Mutating a nanobody against TonB

Our target was the energy transducer TonB from Burkholderiales, possibly just one domain of it: MTEGQVQYVRQPTPAFPSISRRLGESGKVVVGIYFSADGFAKRVVLQQSSGFDRLDKAALDAAITAQVTPIRRPGANAETMYLLAAPFNFVLN

The starting nanobody, numbered sequentially along its chain, was: QVQLVESGGGLVQAGGSLRLSCAASGSLDEVLGMGWYRQAPGKQRELVAAIFHDGYIHYADSVKGRFTLSRDNAKNTVYLQMNSLKPEDTAVYYCNVVTPSSYWGQGTQVTVSS

Computed backbone of the complex, before any changes:
């Protein structure tokens, strides 16, 4: 799946865990989000860990709430899933 | 509440094969899948392959066609068959419960010499 073929209806925005902010935890999490053809997130998988379980969980919790515009691809059926790699950057200020 | 035990790592020459095993025990009711991650020195831990509860398998692009993930549900065990190994596959391999997960095994070292 490419970024030019879908748009977020509901963009996943993880909350920075307060404990993680207090402990100085930061980093990048990459979550693979599998969307159904009608645009609902059905499966998430952690593709790259930040090294901090709390940050990884925050990203996964946000990712399952994602929704994109319906996806129309030749050859797809009702069971076809589309994978989007979604980066989440947890930056301390 | 979940225990993961990895085994099967070792030293192998490029082009060789290894088979990793991960046995899970404990409270598995909320597990949606199991998988393998790897971490090379100085790099972030990254997904290698995961098998979901419904049997769907995800492979990282770098291992497609070379690695095969399988599952024995009776033993709560997943196996990673690694063929055509390359030096870039050198890493500590960790079993993990995928989505929603925070359970990691202790890891097993895989070293591929050129």
């Amino acid at each position: 799946m490419t970024e030019g073929q879908v748009q977020y209806v509901r963009q996943p925005t993880p909350a920075f865990p307060s404990i993680s902010r207090r402990l100085g935890e930061s980093g990048k999490v990459v979550v693979g989000i599998y969307f159904s053809a009608d645009g609902f997130a059905k499966r998430v998988v952690l593709q790259q860990s930040s090294g901090f379980d709390r940050l990884d969980k925050a990203a996964l919790d946000a990712a399952i709430t994602a929704q994109v515009t319906p996806i129309r691809r030749p050859g797809a059926n009702a069971e076809t899933m589309y994978l989007l790699a979604a980066p989440f950057n947890f930056v301390l200020n | 509440q979940v225990q993961l035990v990895e085994s099967g790592g070792g030293l192998v020459q490029a082009g060789g094969s290894l088979r990793l095993s991960c046995a899970a025990s404990g409270s598995l009711d909320e597990v949606l899948g199991m998988g393998w991650y790897r971490q090379a020195p100085g790099k972030q831990r990254e997904l290698v392959a995961a098998i979901f509860h419904d049997g769907y398998i995800h492979y990282a692009d770098s291992v497609k066609g070379r690695f095969t993930l399988s599952r024995d549900n009776a033993k709560n065990t997943v196996y990673l068959q690694m063929n055509s190994l390359k030096p870039e596959d050198t890493a500590v391999y960790y079993c993990n419960v995928v989505t929603p997960s925070s359970y990691w095994g202790q890891g097993t070292q895989v070293t591929v010499s050129s």

All structures and effects here come from a prediction model, not from measurement, and real binding may differ.

Introduced into this binder, F52Y and S102N were a large setback for predicted binding. In the parent, F52 in CDR2 lay against target R43 and V45, while S102 in CDR3 grazed target D53. The model could not place the variant reliably, so we could blame neither mutation alone.

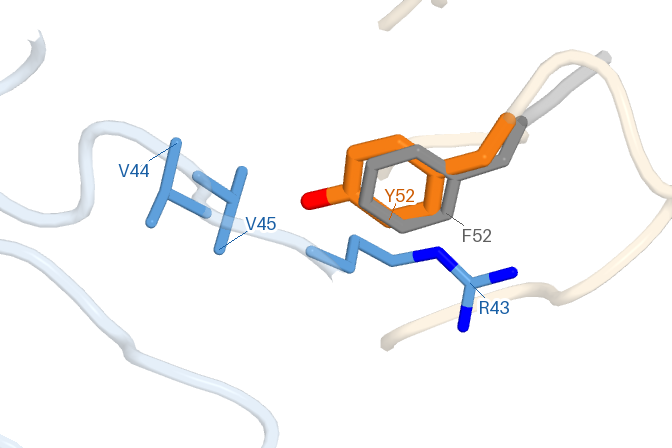
F52Y laid onto the parent's pose near target R43, V44 and V45, with the old side chain gray, the new one orange and target residues blue. These views use one predicted model apiece and draw its polar contacts as dashes; some don't hold up in repeat predictions, and the text doesn't count them.

The D54Y and T99L variant seemed, in the model, to bind far less strongly than the parent. Binder D54 had formed a salt bridge with target R43, and T99 had touched target V44 and hydrogen-bonded to its backbone. Neither replacement offered the same chemistry, which may explain why no dependable pose emerged.

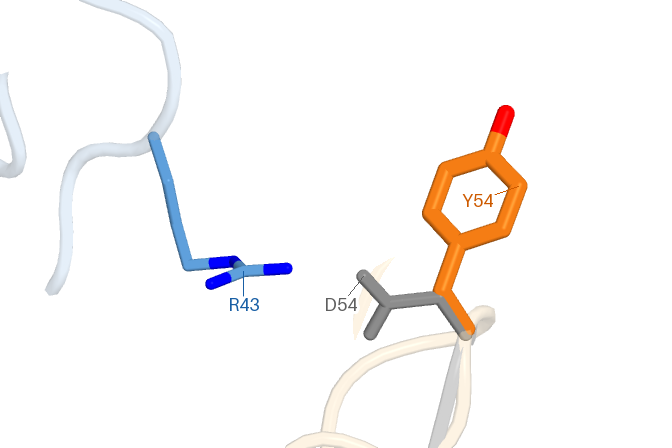
D54Y laid onto the parent's pose beside target R43.

The binder was next changed by D54R and S102Y. What followed was severe impairment of predicted binding. The pose was again uncertain, but arginine in place of the acid facing target R43 could have turned attraction into repulsion.

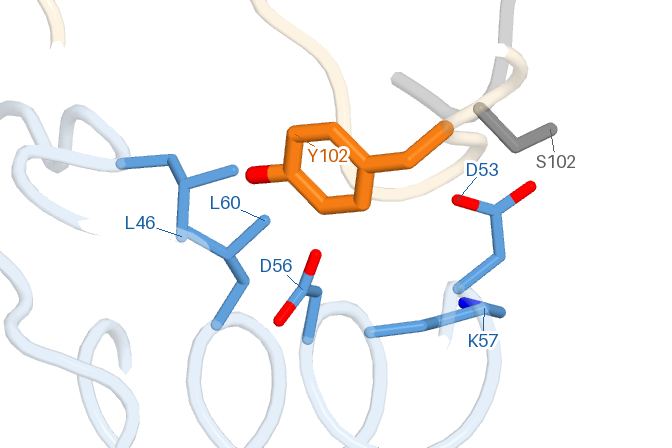
S102Y laid onto the parent's pose near target D53, D56, K57 and L60.

Introduce V98I and S102A, both in CDR3, and what we got was a decline in predicted binding. Binder V98 had made no lasting contact, and isoleucine only brushed target V44 and V45. Alanine, like serine, grazed target D53. These faint contacts did not explain the loss.

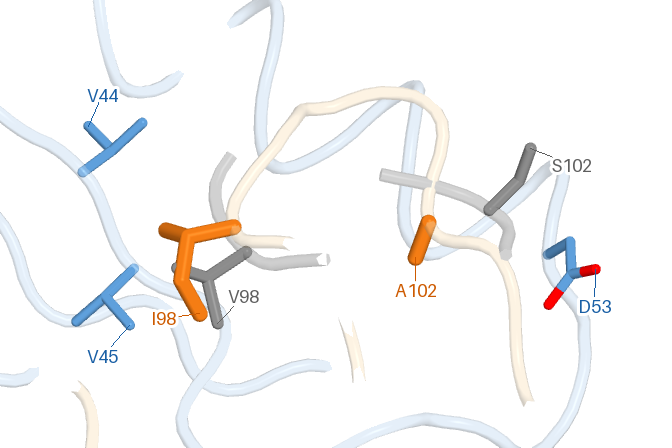
S102A and V98I with target V44, V45 and D53.

H58M with T99W was a major predicted setback. Methionine could not be expected to keep the hydrogen bond from binder H58 to target Y34, and tryptophan put a bulky ring where threonine had met the backbone of target V44. Either might have mattered, since the model found no convincing arrangement.

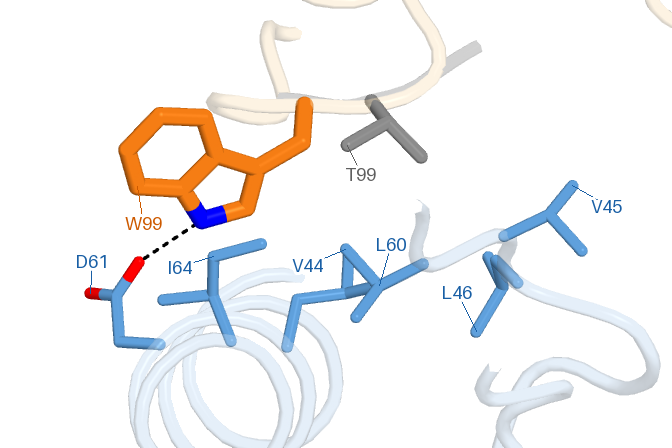
T99W among target V44, V45, L46 and L60.

The F52Y and V98H variant was expected to bind much less strongly than the parent. It added a hydroxyl to the ring facing target R43 and V45, and a polar ring at a position without steady contact. With no trustworthy pose, the cause stayed open.

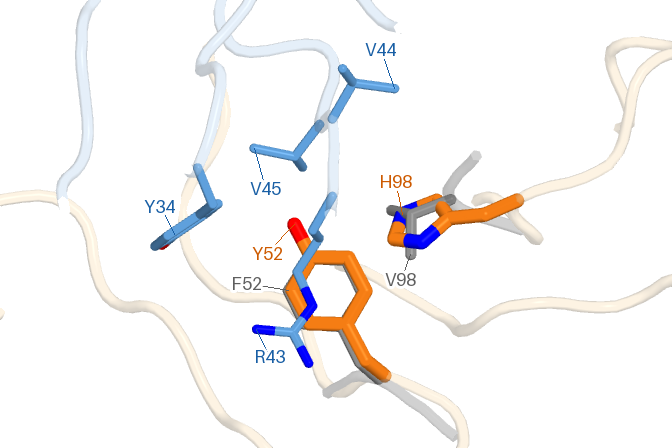
F52Y and V98H laid onto the parent's pose near target Y34, R43, V44 and V45.

We then came to L32Y in CDR1 and V98Q. What followed was enhanced predicted binding, and this design became the parent. Neither leucine nor tyrosine at binder position 32 held a steady contact, and Q98 merely brushed target L60, so the contacts left the gain unexplained.

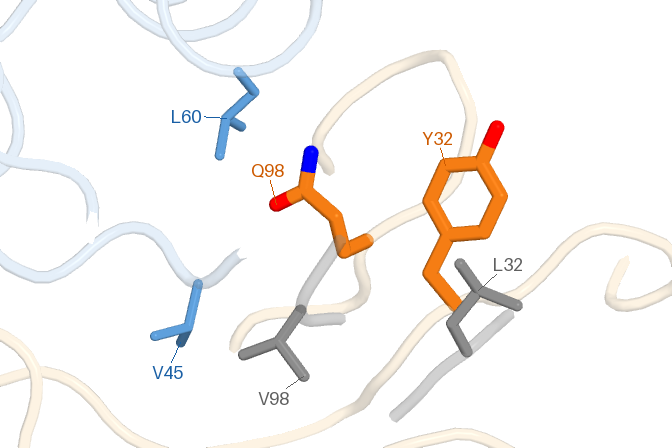
V98Q and L32Y with target V45 and L60.

With Y56F and S102L, we got an improvement in predicted binding, and both were carried forward. Binder F56 rested on target Y34 and R43 just as tyrosine had, so the hydroxyl looked dispensable. Where serine had grazed target D53, L102 packed against target L60, plausibly burying more nonpolar surface. Binder F52 also reached target V44, and binder P100 gained a backbone hydrogen bond to target K57.

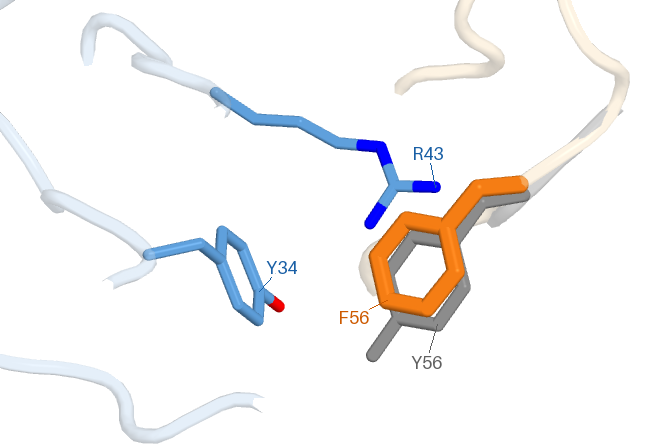
Y56F beside target Y34 and R43.

Introduced together, G33Y and S101R improved predicted binding and gave us a new parent. Glycine in CDR1 had made no steady contact, whereas Y33 lay on target V45 and hydrogen-bonded to the backbone of target L46. Its neighbor Y32 now engaged target V44 by packing and a hydrogen bond to the backbone, and binder L47 reached target L46. Position 101 made no steady contact before or after, so Y33 was the likelier contributor, although it was never tested alone.

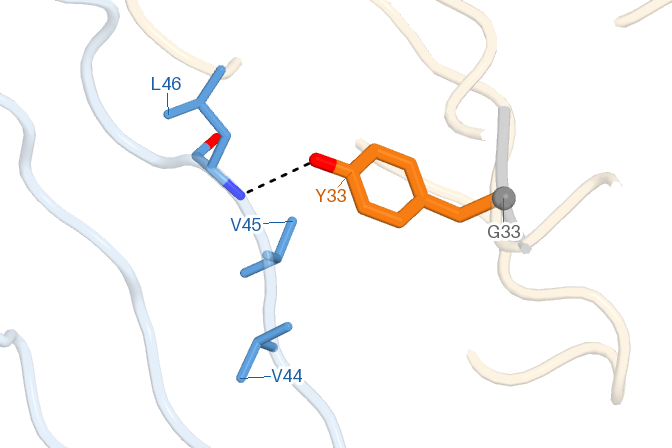
G33Y with target V44, V45 and L46.

The D54L and L102Y variant appeared to bind less strongly in the model. Binder L102 had by now settled against target K57. Tyrosine spread across target D53, D56, K57 and L60 and added hydrogen bonds to the backbone. But L54 gave up the salt bridge to target R43, binder P100 lost its hydrogen bond, and binder L47 and W104 left target L46. The new contacts apparently could not repay those losses.

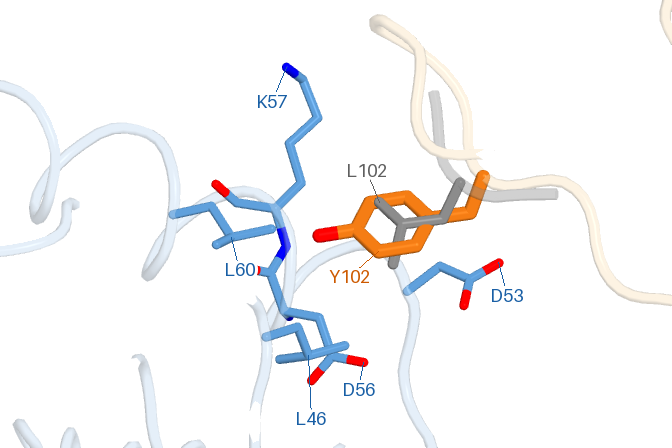
L102Y with target D53, D56, K57 and L60.

The binder was changed by F52D and L102E, and predicted binding was impaired. D52 traded packing on target R43 and V45 for a salt bridge with that arginine. E102 exchanged leucine's contact with target K57 for a place beside target D53 and D56, where like charges probably repelled. Binder Y32 also let go of target V44.

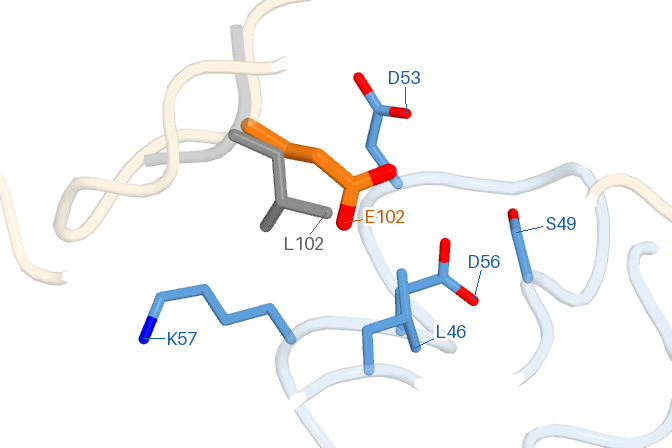
L102E near target D53, D56 and K57.

Introduce A50Y and P100W, and the model gave a steep decline in binding. In CDR2, tyrosine pressed on target V45, which alanine had only skimmed. However, W100 lost proline's backbone hydrogen bond to target K57, binder Y32 left target V44, and binder L47 left target L46. The added bulk may have unsettled the surrounding fit.

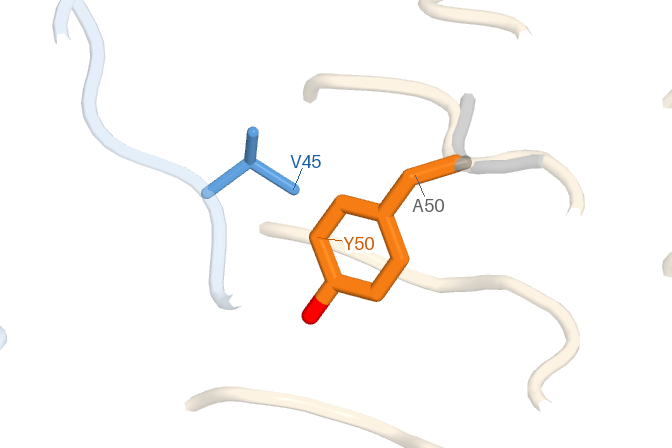
A50Y beside target V45.

F52I and F56S were a large setback for predicted binding. Together they removed two rings that had covered target Y34, R43 and V45. No reliable pose remained, though my guess would be that too little side chain was left to cover this patch.

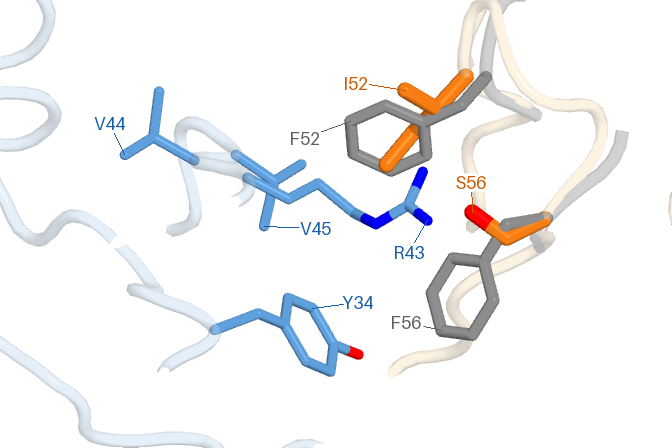
F52I and F56S laid onto the parent's pose near target Y34, R43, V44 and V45.

The F52Y and F56L variant was predicted to bind about as strongly as the parent, which we kept. Y52 stayed on target R43 and swapped packing on target V45 for a hydrogen bond to the backbone of target V44. L56 held target R43 but lost target Y34, while binder H58 gained target L83. So tyrosine at 52 could be tolerated, and its earlier showings may have depended on context.

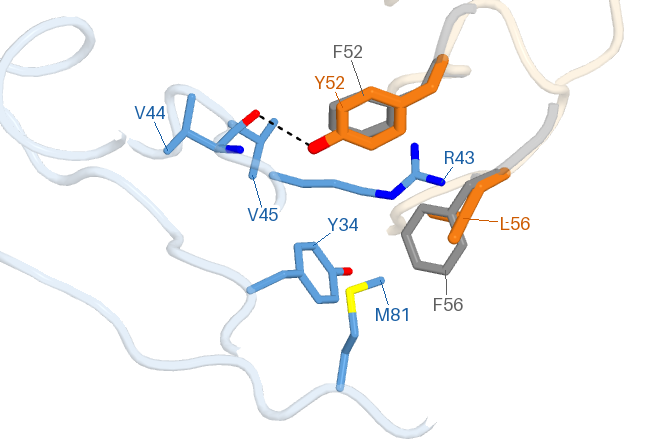
F52Y and F56L with target Y34, R43, V44 and V45.

Next the binder received Y32A and P100H. What followed was no net effect on predicted binding, and the parent stayed. Alanine lost both of tyrosine's contacts with target V44, suggesting that they were not essential. H100 preserved the hydrogen bond to target K57, which ran through the backbone and evidently did not require proline.

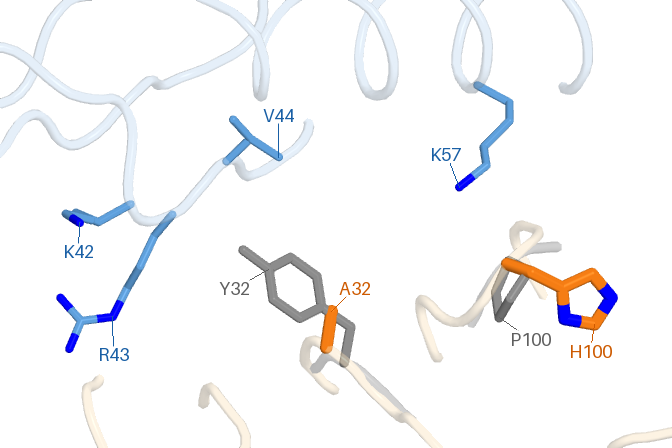
Y32A and P100H with target R43, V44 and K57.

With F52W and Q98F, we got no shift in predicted binding and adopted neither. Tryptophan covered target R43 and V45 as phenylalanine had, and F98 leaned on target L60, which glutamine had only brushed. Binder L102 moved from target K57 to D56 and L60, while binder L47 and H58 each lost some packing. Gains and losses seemingly canceled.

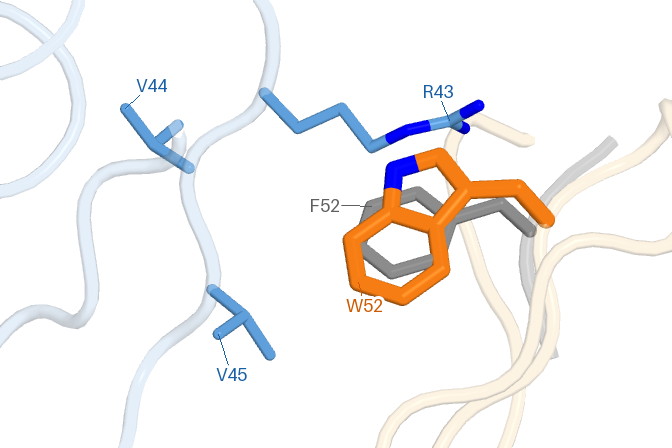
F52W with target R43, V44 and V45.

Y33M and F52L were a neutral change for predicted binding, leaving the parent in place. M33 lost tyrosine's contacts with target V45 and L46, L52 kept only target R43, and binder Y32 released target V44. The contacts did not explain why this cost so little, and it warned us against crediting Y33 too heavily.

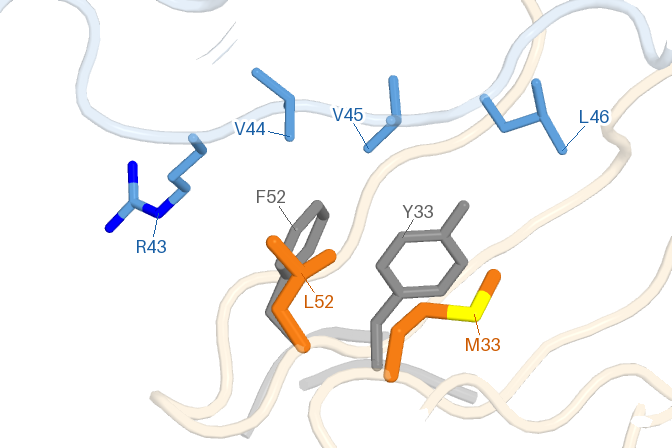
F52L and Y33M with target R43, V44, V45 and L46.

The best design therefore carried L32Y, G33Y, Y56F, V98Q, S101R and S102L. It had a confidently modelled interface and was predicted to bind far better than the start: QVQLVESGGGLVQAGGSLRLSCAASGSLDEVYYMGWYRQAPGKQRELVAAIFHDGFIHYADSVKGRFTLSRDNAKNTVYLQMNSLKPEDTAVYYCNVQTPRLYWGQGTQVTVSS

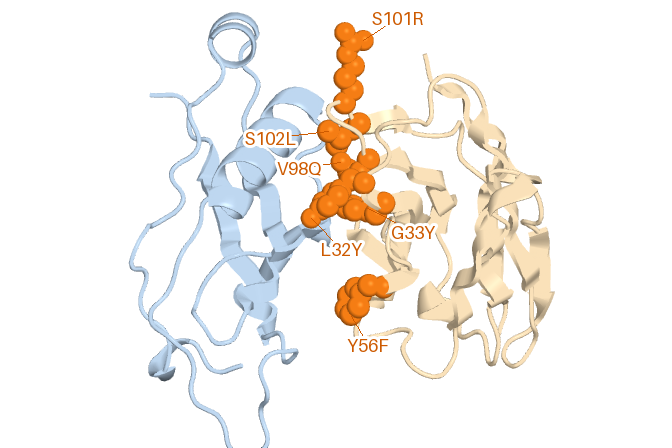
The final complex, with the target pale blue, the binder pale orange and side chains that differ from the start as orange spheres.

So what did this target want? The predictions favored a binder lying along the target's strand from R43 to Q47. The framework, never mutated here, supplied much of that contact. Binder Y37 hydrogen-bonded to the backbone of target L46, binder R45 and L47 paired their backbones with target S49 and Q47, binder Q44 met target K28, Q48 and S49, and binder W104 engaged target L46 and D53.

In CDR2, the predictions favored an acid at 54 opposite target R43, large aromatic or leucine side chains at 52 and 56, and keeping H58 beside target Y34. In CDR1, tyrosines at 32 and 33 added contacts with the strand, though each proved replaceable. In CDR3, they favored leucine at 102 against the target's helix and a backbone hydrogen bond from position 100 to target K57.

The changes to avoid were removing D54, placing an acid near target D53 and D56, substituting bulky residues for T99, enlarging 50 and 100 together, and pairing isoleucine at 52 with serine at 56. Every mutation came with a partner, so these were the model's preferences for combinations, and each single position remained an inference.